# A Minibinder on Propionate Kinase: Interface Mutations and Their Predicted Effects

## The target surface

The binder covers a patch of *Salmonella enterica* propionate kinase built from helices, the edge of a β-sheet and the loops between them. Nonpolar side chains make up much of this patch, with several arginines around them. Propionate kinase transfers phosphate between propionyl phosphate and ADP; the chain modelled here may be only one domain of it.

Target sequence: MTHNIMAINAGSSSLKFQLLAMPQGDMRCQGLIERIGMADAQVTIKTLSQKWQETVPVADHRDAVTLLLEKLLGYQIINSLRDIDGVGHRVAHGGEFFKRLDAGH

The binder is a 79-residue minibinder with two helices and a small sheet.

Starting design: RNLKYLTLFVMRLAKEAPDFDVLVVPDDNGVLNILFSNDKEIVEVPLKAEVDSDESVRRVSKKATKEFRKRLKELRARQ

Backbone model:
């Protein structure tokens, strides 16, 4: 069973993210929001086939998360927020956990 | 909405456990299945709670961090 995990890494003025299909670790999407806190923050989102980039004000990491989710939906990378099964930070050791989760039912 | 607060929750846990990767998977029974891991150690913290507001993100992250630290101490004592 495939679990879609949003992996995030927050810097002081940035938010990096990946959308991963676990347990295989296949990356469906990756992105970066830079210059958080500024009027000219930069949002870059990439899939295997497409890249979107825009300049937009992002006041803080809370707004960055909201914007990220809106972009995933708006670019049709996901069809619903329910498509994301969980959220992680530096997801390096999750594969075995997902196997236990699947085995449990 | 819940996904936004779940993300903020993960960000707070990552700050509280900087040497660990963090993964949170909510289930249908209202349990947050929280996994803290590094190259050597895996600590699971199942926690029946919801994160749906800034207040609950703060409150539940403190609870999860406390349980994480307890279970980590227990794990290390067995080594």
């Amino acid at each position: 069973m495939t679990h879609n995990i949003m992996a995030i890494n927050a810097g002081s003025s940035s938010l990096k993210f990946q959308l991963l299909a676990m347990p295989q670790g296949d990356m469906r999407c990756q992105g970066l929001i830079e210059r958080i806190g500024m009027a000219d923050a930069q949002v870059t989102i990439k899939t295997l086939s497409q890249k979107w980039q825009e300049t937009v004000p992002v006041a803080d990491h809370r707004d960055a998360v909201t914007l990220l989710l809106e972009k995933l939906l708006g670019y049709q990378i996901i069809n619903s927020l329910r498509d994301i099964d969980g959220v992680g930070h530096r997801v390096a050791h999750g594969g075995e956990f997902f196997k236990r989760l699947d085995a449990g039912h | 909405r819940n996904l936004k607060y779940l993300t903020l929750f993960v960000m707070r846990l990552a700050k509280e456990a900087p040497d660990f990767d963090v993964l949170v998977v909510p289930d249908d029974n209202g349990v947050l299945n929280i996994l803290f891991s590094n190259d050597k150690e895996i600590v699971e913290v199942p926690l029946k709670a919801e994160v749906d507001s800034d207040e609950s993100v703060r409150r539940v992250s403190k609870k999860a961090t406390k349980e994480f630290r307890k279970r980590l101490k227990e794990l290390r004592a067995r080594q």

In the starting model, binder helix 1 lay across the target's nonpolar patch: Leu3 met target Leu69, Leu81 and Ile84, while Leu6, Thr7 and Val10 met target Val87. Binder strand 1 paired with the target's edge strand through backbone hydrogen bonds from Val22 to His89 and from Val24 to Val87. Acidic binder residues faced arginines: Asp21 with Arg90, Glu44 with Arg100 and Asp54 with Arg62.

No protein described here was made or tested; the structures and the effects on binding are all computed. Each mutant was compared with the working design, which it replaced only if it was predicted to bind better.

## Helix 1 beside target Arg62 and Val87

The first mutant, Tyr5Met, changed a helix 1 residue at the margin of the interface. It was predicted to improve binding and became the working design. Both the old tyrosine and the new methionine only grazed target Arg62, and the one other recorded change was a lost contact between binder Val25 and target Phe97. The contacts do not explain the gain.

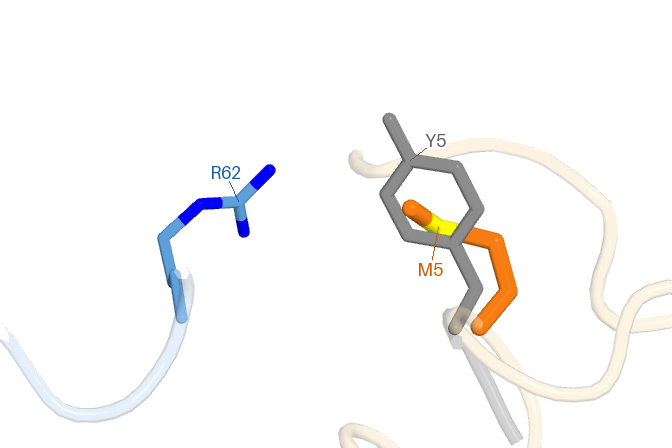
Close-up of Tyr5Met near target Arg62, with the old side chain in gray, the new one in orange and the target residue in blue. Dashes in these pictures mark polar contacts in a single prediction; the description keeps to bonds found in a majority of the models.

Leu8Phe, one helical turn further along, left predicted affinity about level and was not kept. Leu8 had rested on target Arg62; Phe8 kept that contact and added target Val65. Binder Lys4, however, lost its hydrogen bond to target Thr66, which may have offset the larger nonpolar contact.

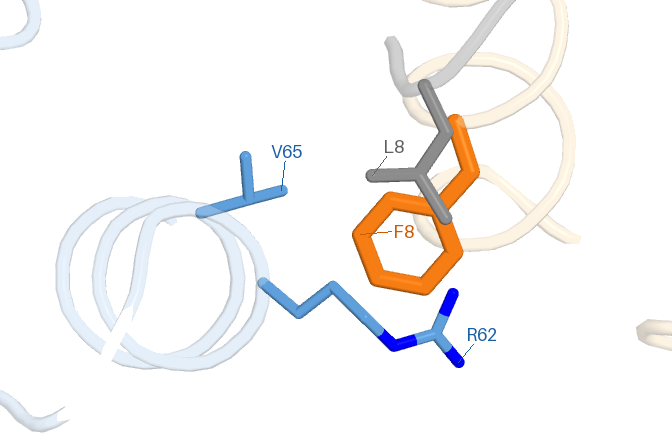
Close-up of Leu8Phe with target Arg62 and Val65.

The mutant Thr7Glu + Asp54Gln altered the middle of helix 1 and a helix 2 residue facing target Arg62. Its predicted affinity fell sharply, and the working design stood. Thr7 had sat among target Met6, Ile8, Val65 and Val87; Glu7 stayed near most of them, while Gln54 lost the salt bridge to Arg62. A charge placed among nonpolar side chains and a missing ion pair could each have contributed, but the two effects cannot be separated.

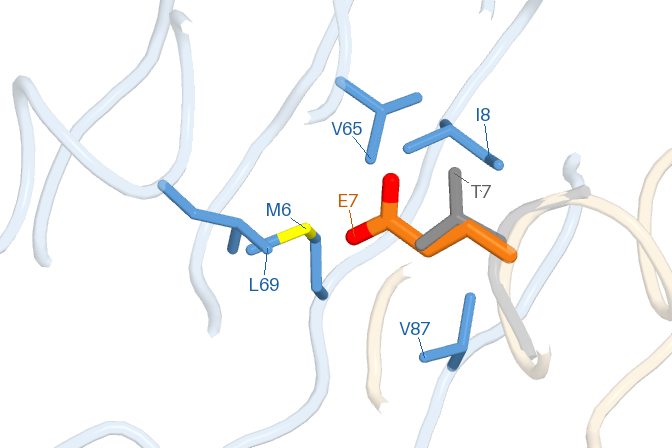
Close-up of Thr7Glu with target Met6, Ile8, Val65, Leu69 and Val87.

## Strands 1 and 2 across the target's edge

Val22Ile + Leu23Tyr, in binder strand 1, ranked level with the working design and was set aside. Ile22 preserved the backbone pairing with target His89. Tyr23 gave up target Ile5 and Phe97 for Gly88 and Arg90, keeping Phe98, while several helix 1 contacts disappeared. The new contacts may roughly have balanced those lost.

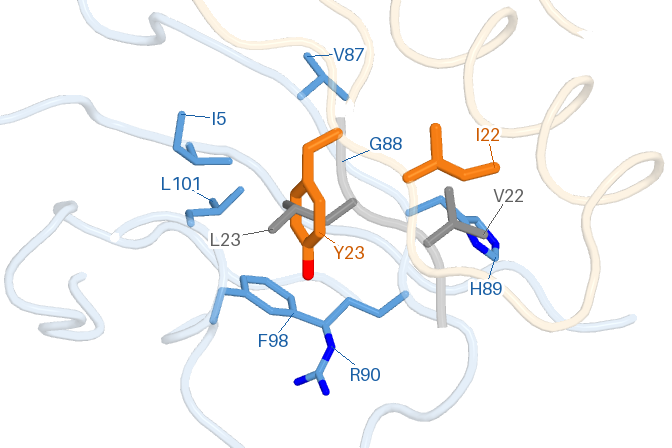
Close-up of Val22Ile + Leu23Tyr with target Ile5, Val87, Gly88, His89, Arg90, Phe98 and Leu101.

In strand 2, Asn33Leu brought no meaningful change in predicted affinity, so Asn33 remained. The asparagine had touched target Phe97 and Leu101, whereas the leucine made no lasting contact. This suggests that the asparagine's contacts contributed little.

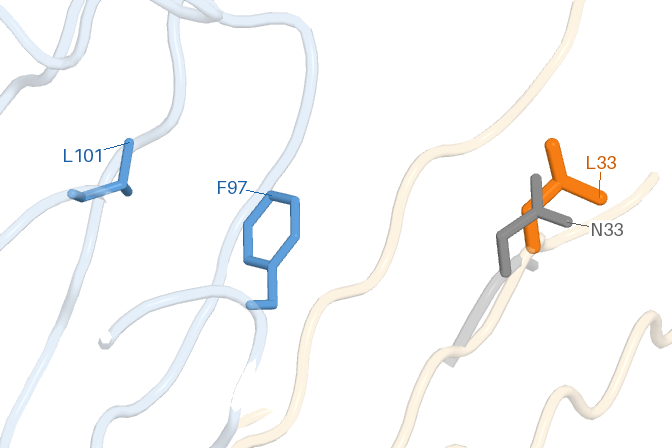
Close-up of Asn33Leu with target Phe97 and Leu101.

## Helix 1 and the start of strand 1

Thr7Ile + Leu8Phe returned to helix 1 and was expected to be a stronger binder; both mutations entered the working design. Ile7 exchanged Thr7's contacts with target Met6 and Ile8 for one with Leu69, keeping Val65 and Val87. Phe8 again spanned target Arg62 and Val65. Since Leu8Phe alone had changed little, the gain probably depended on Ile7, whose nonpolar side chain suits these neighbors, though the pair may also work together.

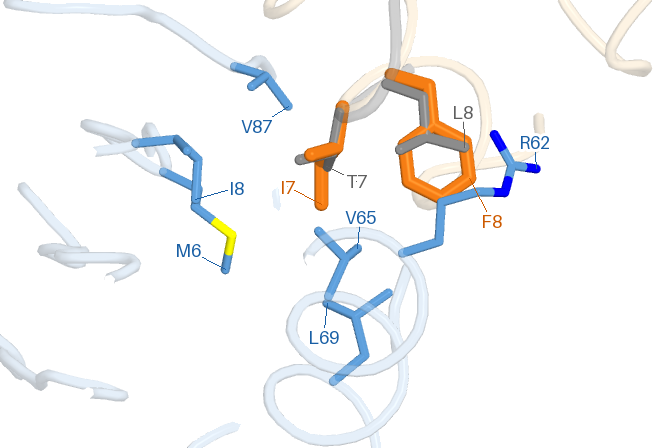
Close-up of Thr7Ile + Leu8Phe with target Met6, Ile8, Arg62, Val65, Leu69 and Val87.

The next mutant, Phe8Leu + Asp21Glu, restored the original residue at position 8 and lengthened an acidic side chain in strand 1. It ranked about even with the working design, which was retained. Leu8 touched target Arg62 but no longer Val65. Glu21 remained against Arg90 and reached Val91, without the salt bridge recorded for Asp21. Both mutations preserved the general character of the side chain, nonpolar or acidic, which may explain the small effect.

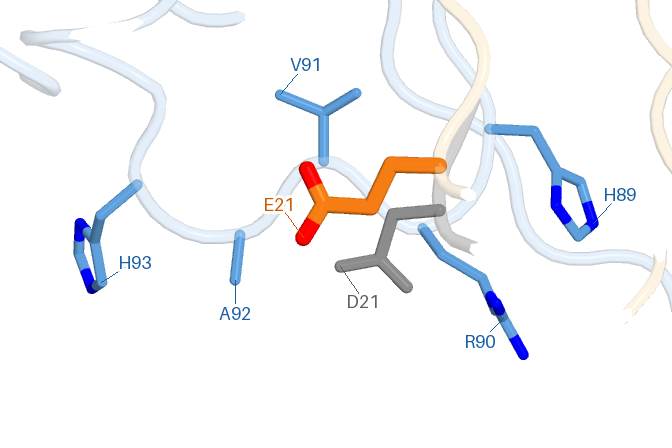
Close-up of Asp21Glu with target His89, Arg90, Val91, Ala92 and His93.

## Helix 1 and the strand 2 face

Lys4Arg + Ile34Glu joined a helix 1 mutation to one in strand 2, and it was predicted to impair binding severely. Neither mutation was adopted. Lys4 had been hydrogen-bonded to target Thr66, and Ile34 had only skimmed Phe97. The mutant's placement on the target was too uncertain for its new contacts to be read. Replacing nonpolar Ile34 with a charged residue is the more drastic chemical change, but the model does not show which mutation did the damage.

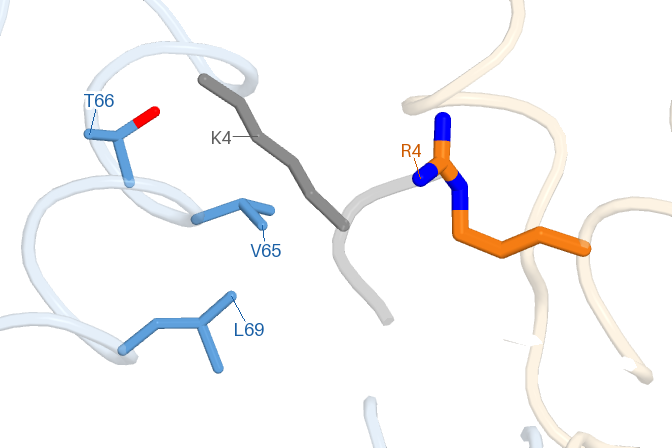
Close-up of Lys4Arg, with the mutant laid onto the earlier design's pose, near target Val65, Thr66 and Leu69.

Leu35Tyr + Glu44Ala, on neighboring strands, was expected to be a weaker binder, and the working design did not change. Tyr35 left target Phe97 for Leu101. Ala44 lost both the contact with Phe97 and the salt bridge with Arg100 that Glu44 had made. Loss of that ion pair is a plausible cause, although the tyrosine may share the blame.

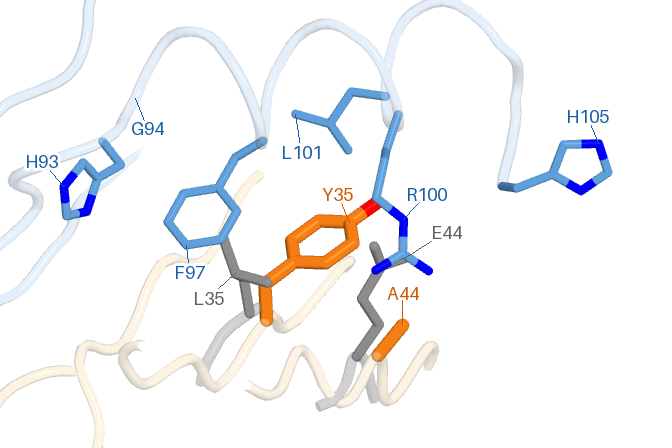
Close-up of Leu35Tyr + Glu44Ala with target His93, Gly94, Phe97, Arg100, Leu101 and His105.

## Helix 2 away from the contact

Thr65Val, in binder helix 2, made no appreciable difference to the predicted ranking and was not carried forward. Neither side chain had a steady contact with the target, which fits the flat result.

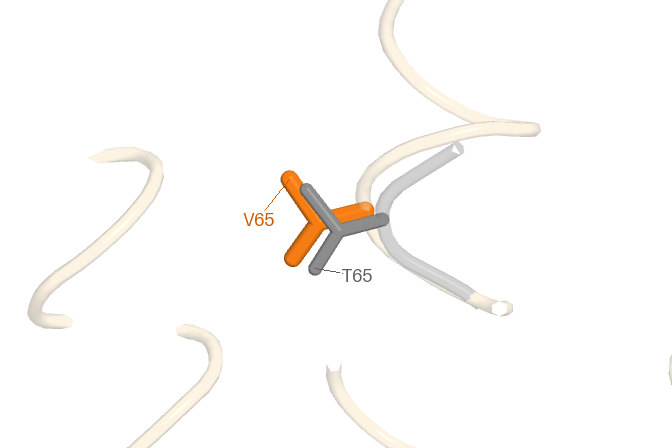
Close-up of Thr65Val in binder helix 2, where no target residue is close enough to be drawn.

Lys63Gln, nearby on the same helix, also left predicted affinity essentially where it was, and Lys63 stayed. Removing the positive charge changed no recorded contact, as might be expected at a site that does not touch the target.

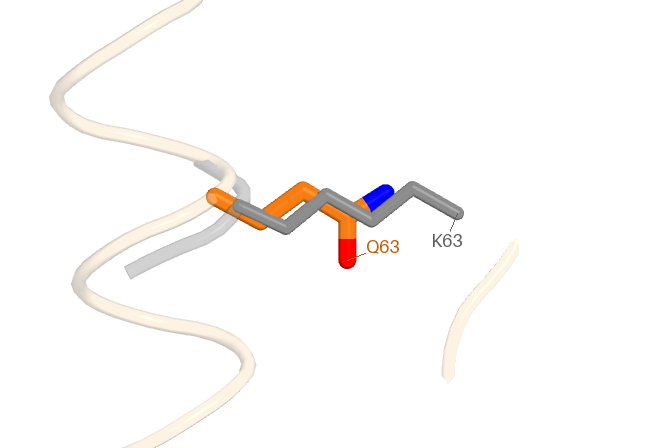
Close-up of Lys63Gln in binder helix 2, where no target residue is close enough to be drawn.

## Strand 2 near target Phe97 and Arg100

Leu35Val, a trim of the strand 2 side chain, was predicted to bind about as well as the working design and was not adopted. Val35 still rested on target Phe97. Around it, Asp21 gained hydrogen bonds to His93 and to the backbone of Ala92, while Glu44 lost Phe97. One small nonpolar residue had replaced another, in keeping with the modest effect.

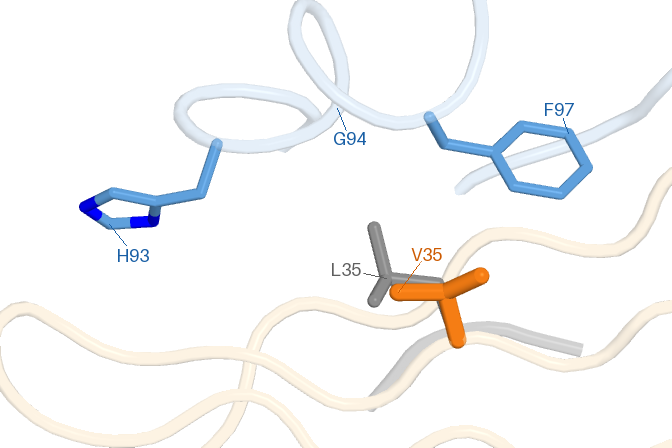
Close-up of Leu35Val with target His93, Gly94 and Phe97.

Asn33His likewise ranked alongside the working design, leaving Asn33 in place. The histidine touched the same target residues as the asparagine, Phe97 and Leu101. With Asn33Leu also neutral, this position appears tolerant.

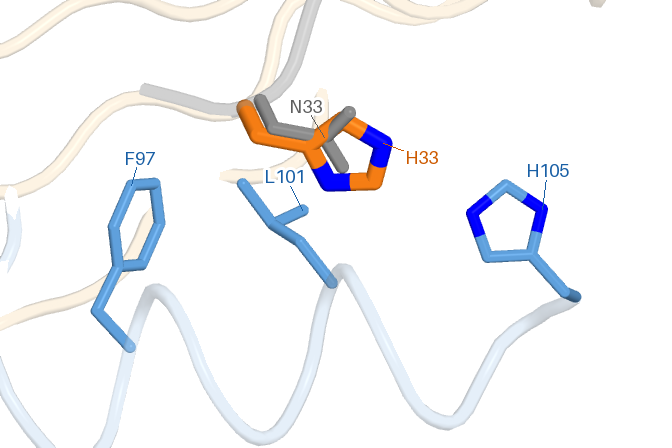
Close-up of Asn33His with target Phe97, Leu101 and His105.

Leu35Glu put an acidic residue where leucine had been, and its predicted affinity rose. The mutation was carried forward. Leu35 had covered target Phe97; Glu35 lay against Arg100 instead. Attraction between opposite charges is a likely reason, even though the model showed contact rather than a defined salt bridge. The gain came despite the loss of Asp21's salt bridge with target Arg90.

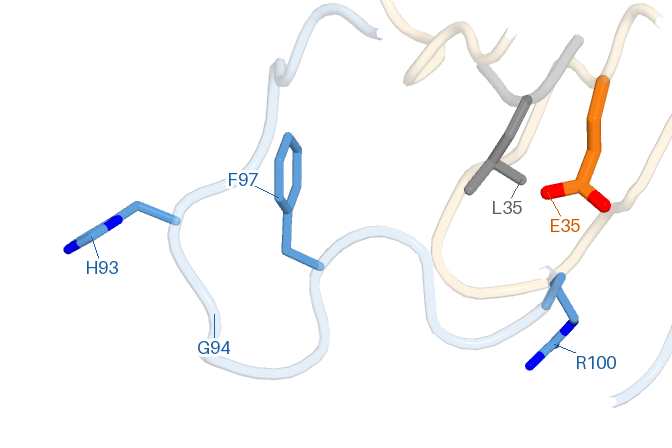
Close-up of Leu35Glu with target His93, Gly94, Phe97 and Arg100.

## Helix 1 and the sheet together

Phe8Lys + Val25Tyr changed helix 1 and strand 1 at once, and it ranked far lower than the working design, which was kept. Phe8 had covered target Arg62 and Val65; Lys8 instead brought a second positive charge close to Arg62, and binder Asp54 lost its salt bridge there. Tyr25, like Val25, made only slight contact. Charge repulsion at position 8 probably contributed, but the tyrosine's share is unknown.

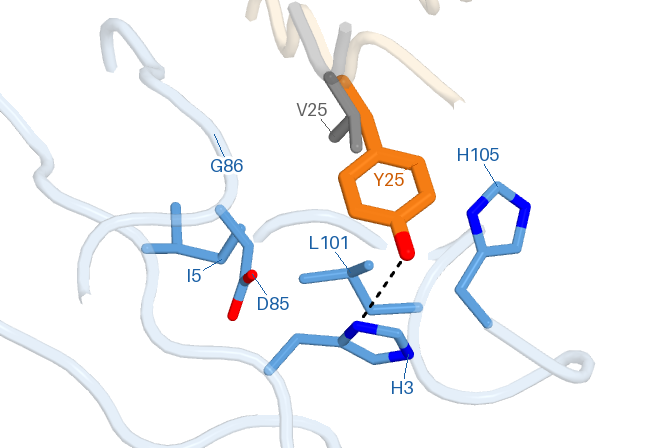
Close-up of Val25Tyr with target His3, Ile5, Asp85, Gly86, Leu101 and His105.

Glu35Gln + Glu44Asp was predicted to be neither better nor worse than the working design, so both glutamates stayed. Gln35 moved from target Arg100 back to Phe97, while Asp44 formed a salt bridge with Arg100. An acidic partner for that arginine was thus maintained from a different position, which may account for the balance.

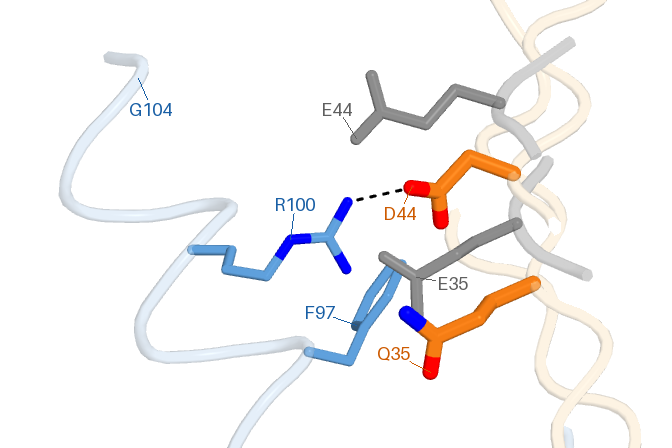
Close-up of Glu35Gln + Glu44Asp with target Phe97, Arg100 and Gly104.

## Helix 1 against target Val87 to His89

Val10Met, in helix 1, had no clear effect on predicted affinity, and Val10 was retained. Met10 kept the valine's contacts with target Val87 and Gly88 and added His89, but binder Met11 lost Ile8. This modest increase in size seems to have been accommodated.

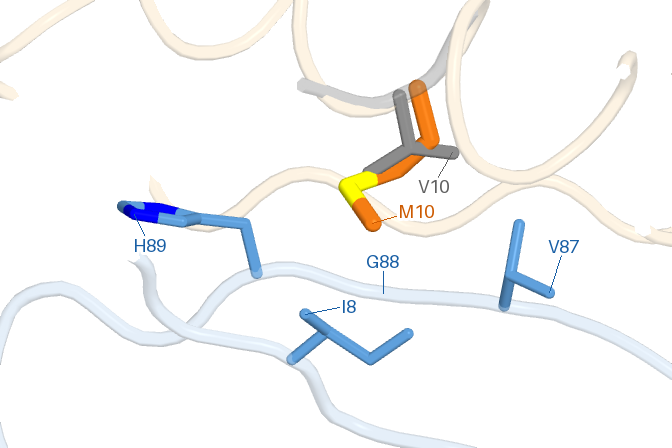
Close-up of Val10Met with target Ile8, Val87, Gly88 and His89.

Val10Trp + Glu35Leu was expected to be a much weaker binder, and neither mutation was accepted. Trp10 spread over target Ile8, Val87, Gly88 and His89, but Met11 lost Ile8 and Ala14 lost His89. Leu35 went back to Phe97, giving up Arg100. The bulky tryptophan may have displaced its helical neighbors, while the loss of the acidic residue may have added to the harm.

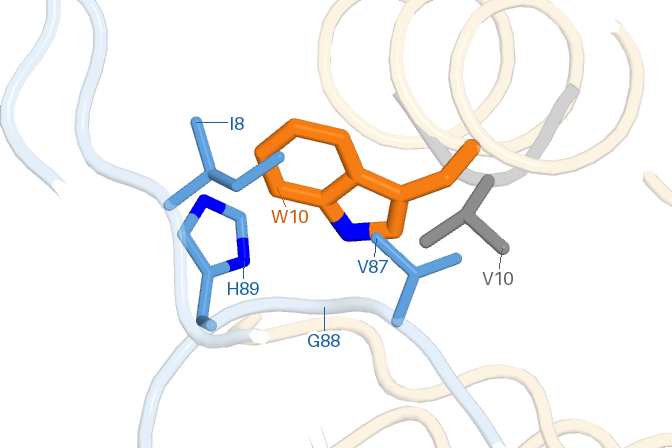
Close-up of Val10Trp, from the mutant that also carried Glu35Leu, with target Ile8, Val87, Gly88 and His89.

Val10Trp by itself was also predicted to impair binding, though less severely than the pair. It made the same broad contacts and cost Met11 and Ala14 the same ones. Tryptophan was therefore unfavorable on its own, plausibly because of its size, and the larger drop in the pair suggests that restoring Leu35 did further harm.

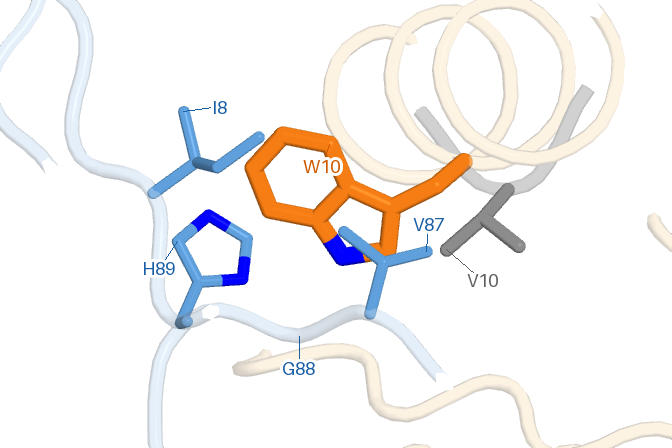
Close-up of Val10Trp as a single mutation, with target Ile8, Val87, Gly88 and His89.

## The resulting interface

The best design overall was the Leu35Glu mutant, which carried Tyr5Met + Thr7Ile + Leu8Phe + Leu35Glu. It was expected to be a far stronger binder than the starting design, and its interface was modelled with confidence.

Final design: RNLKMLIFFVMRLAKEAPDFDVLVVPDDNGVLNIEFSNDKEIVEVPLKAEVDSDESVRRVSKKATKEFRKRLKELRARQ

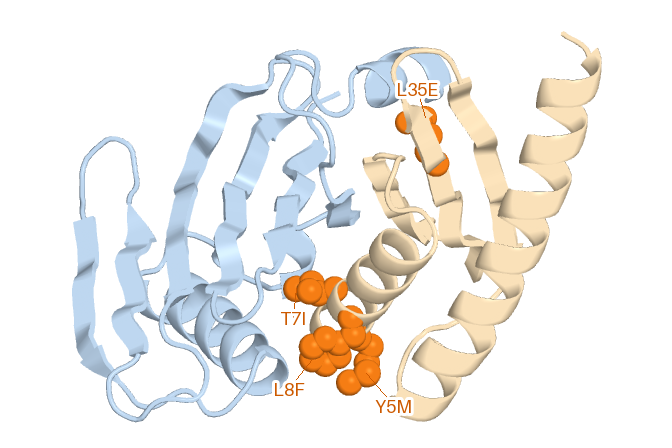
The whole final complex, with the target in pale blue, the binder in pale orange and the side chains that differ from the start shown as orange spheres.

## What this target wants from a binder

The predictions favor a nonpolar helix 1 against the target's patch around Val65, Leu69 and Val87. Leu3, Leu6, Ile7, Phe8, Val10 and Met11 fill this role in the final model, though Leu3, Leu6 and Met11 were never varied. Isoleucine looks well suited to position 7, and either leucine or phenylalanine serves at position 8. Position 10 tolerates methionine but not tryptophan. Charged residues at positions 7 and 8 are best avoided, with the reservation that each was tested only alongside a second mutation.

The target's arginines favor acidic partners: Asp21 near Arg90, Glu35 near Arg100 and Asp54 near Arg62. Position 44 can also supply the acid for Arg100. Strand 1 should keep its backbone pairing with target Val87 and His89. Methionine is preferred at position 5 for reasons the contacts do not reveal, while positions 33, 63 and 65 had little influence and leave room for other design needs.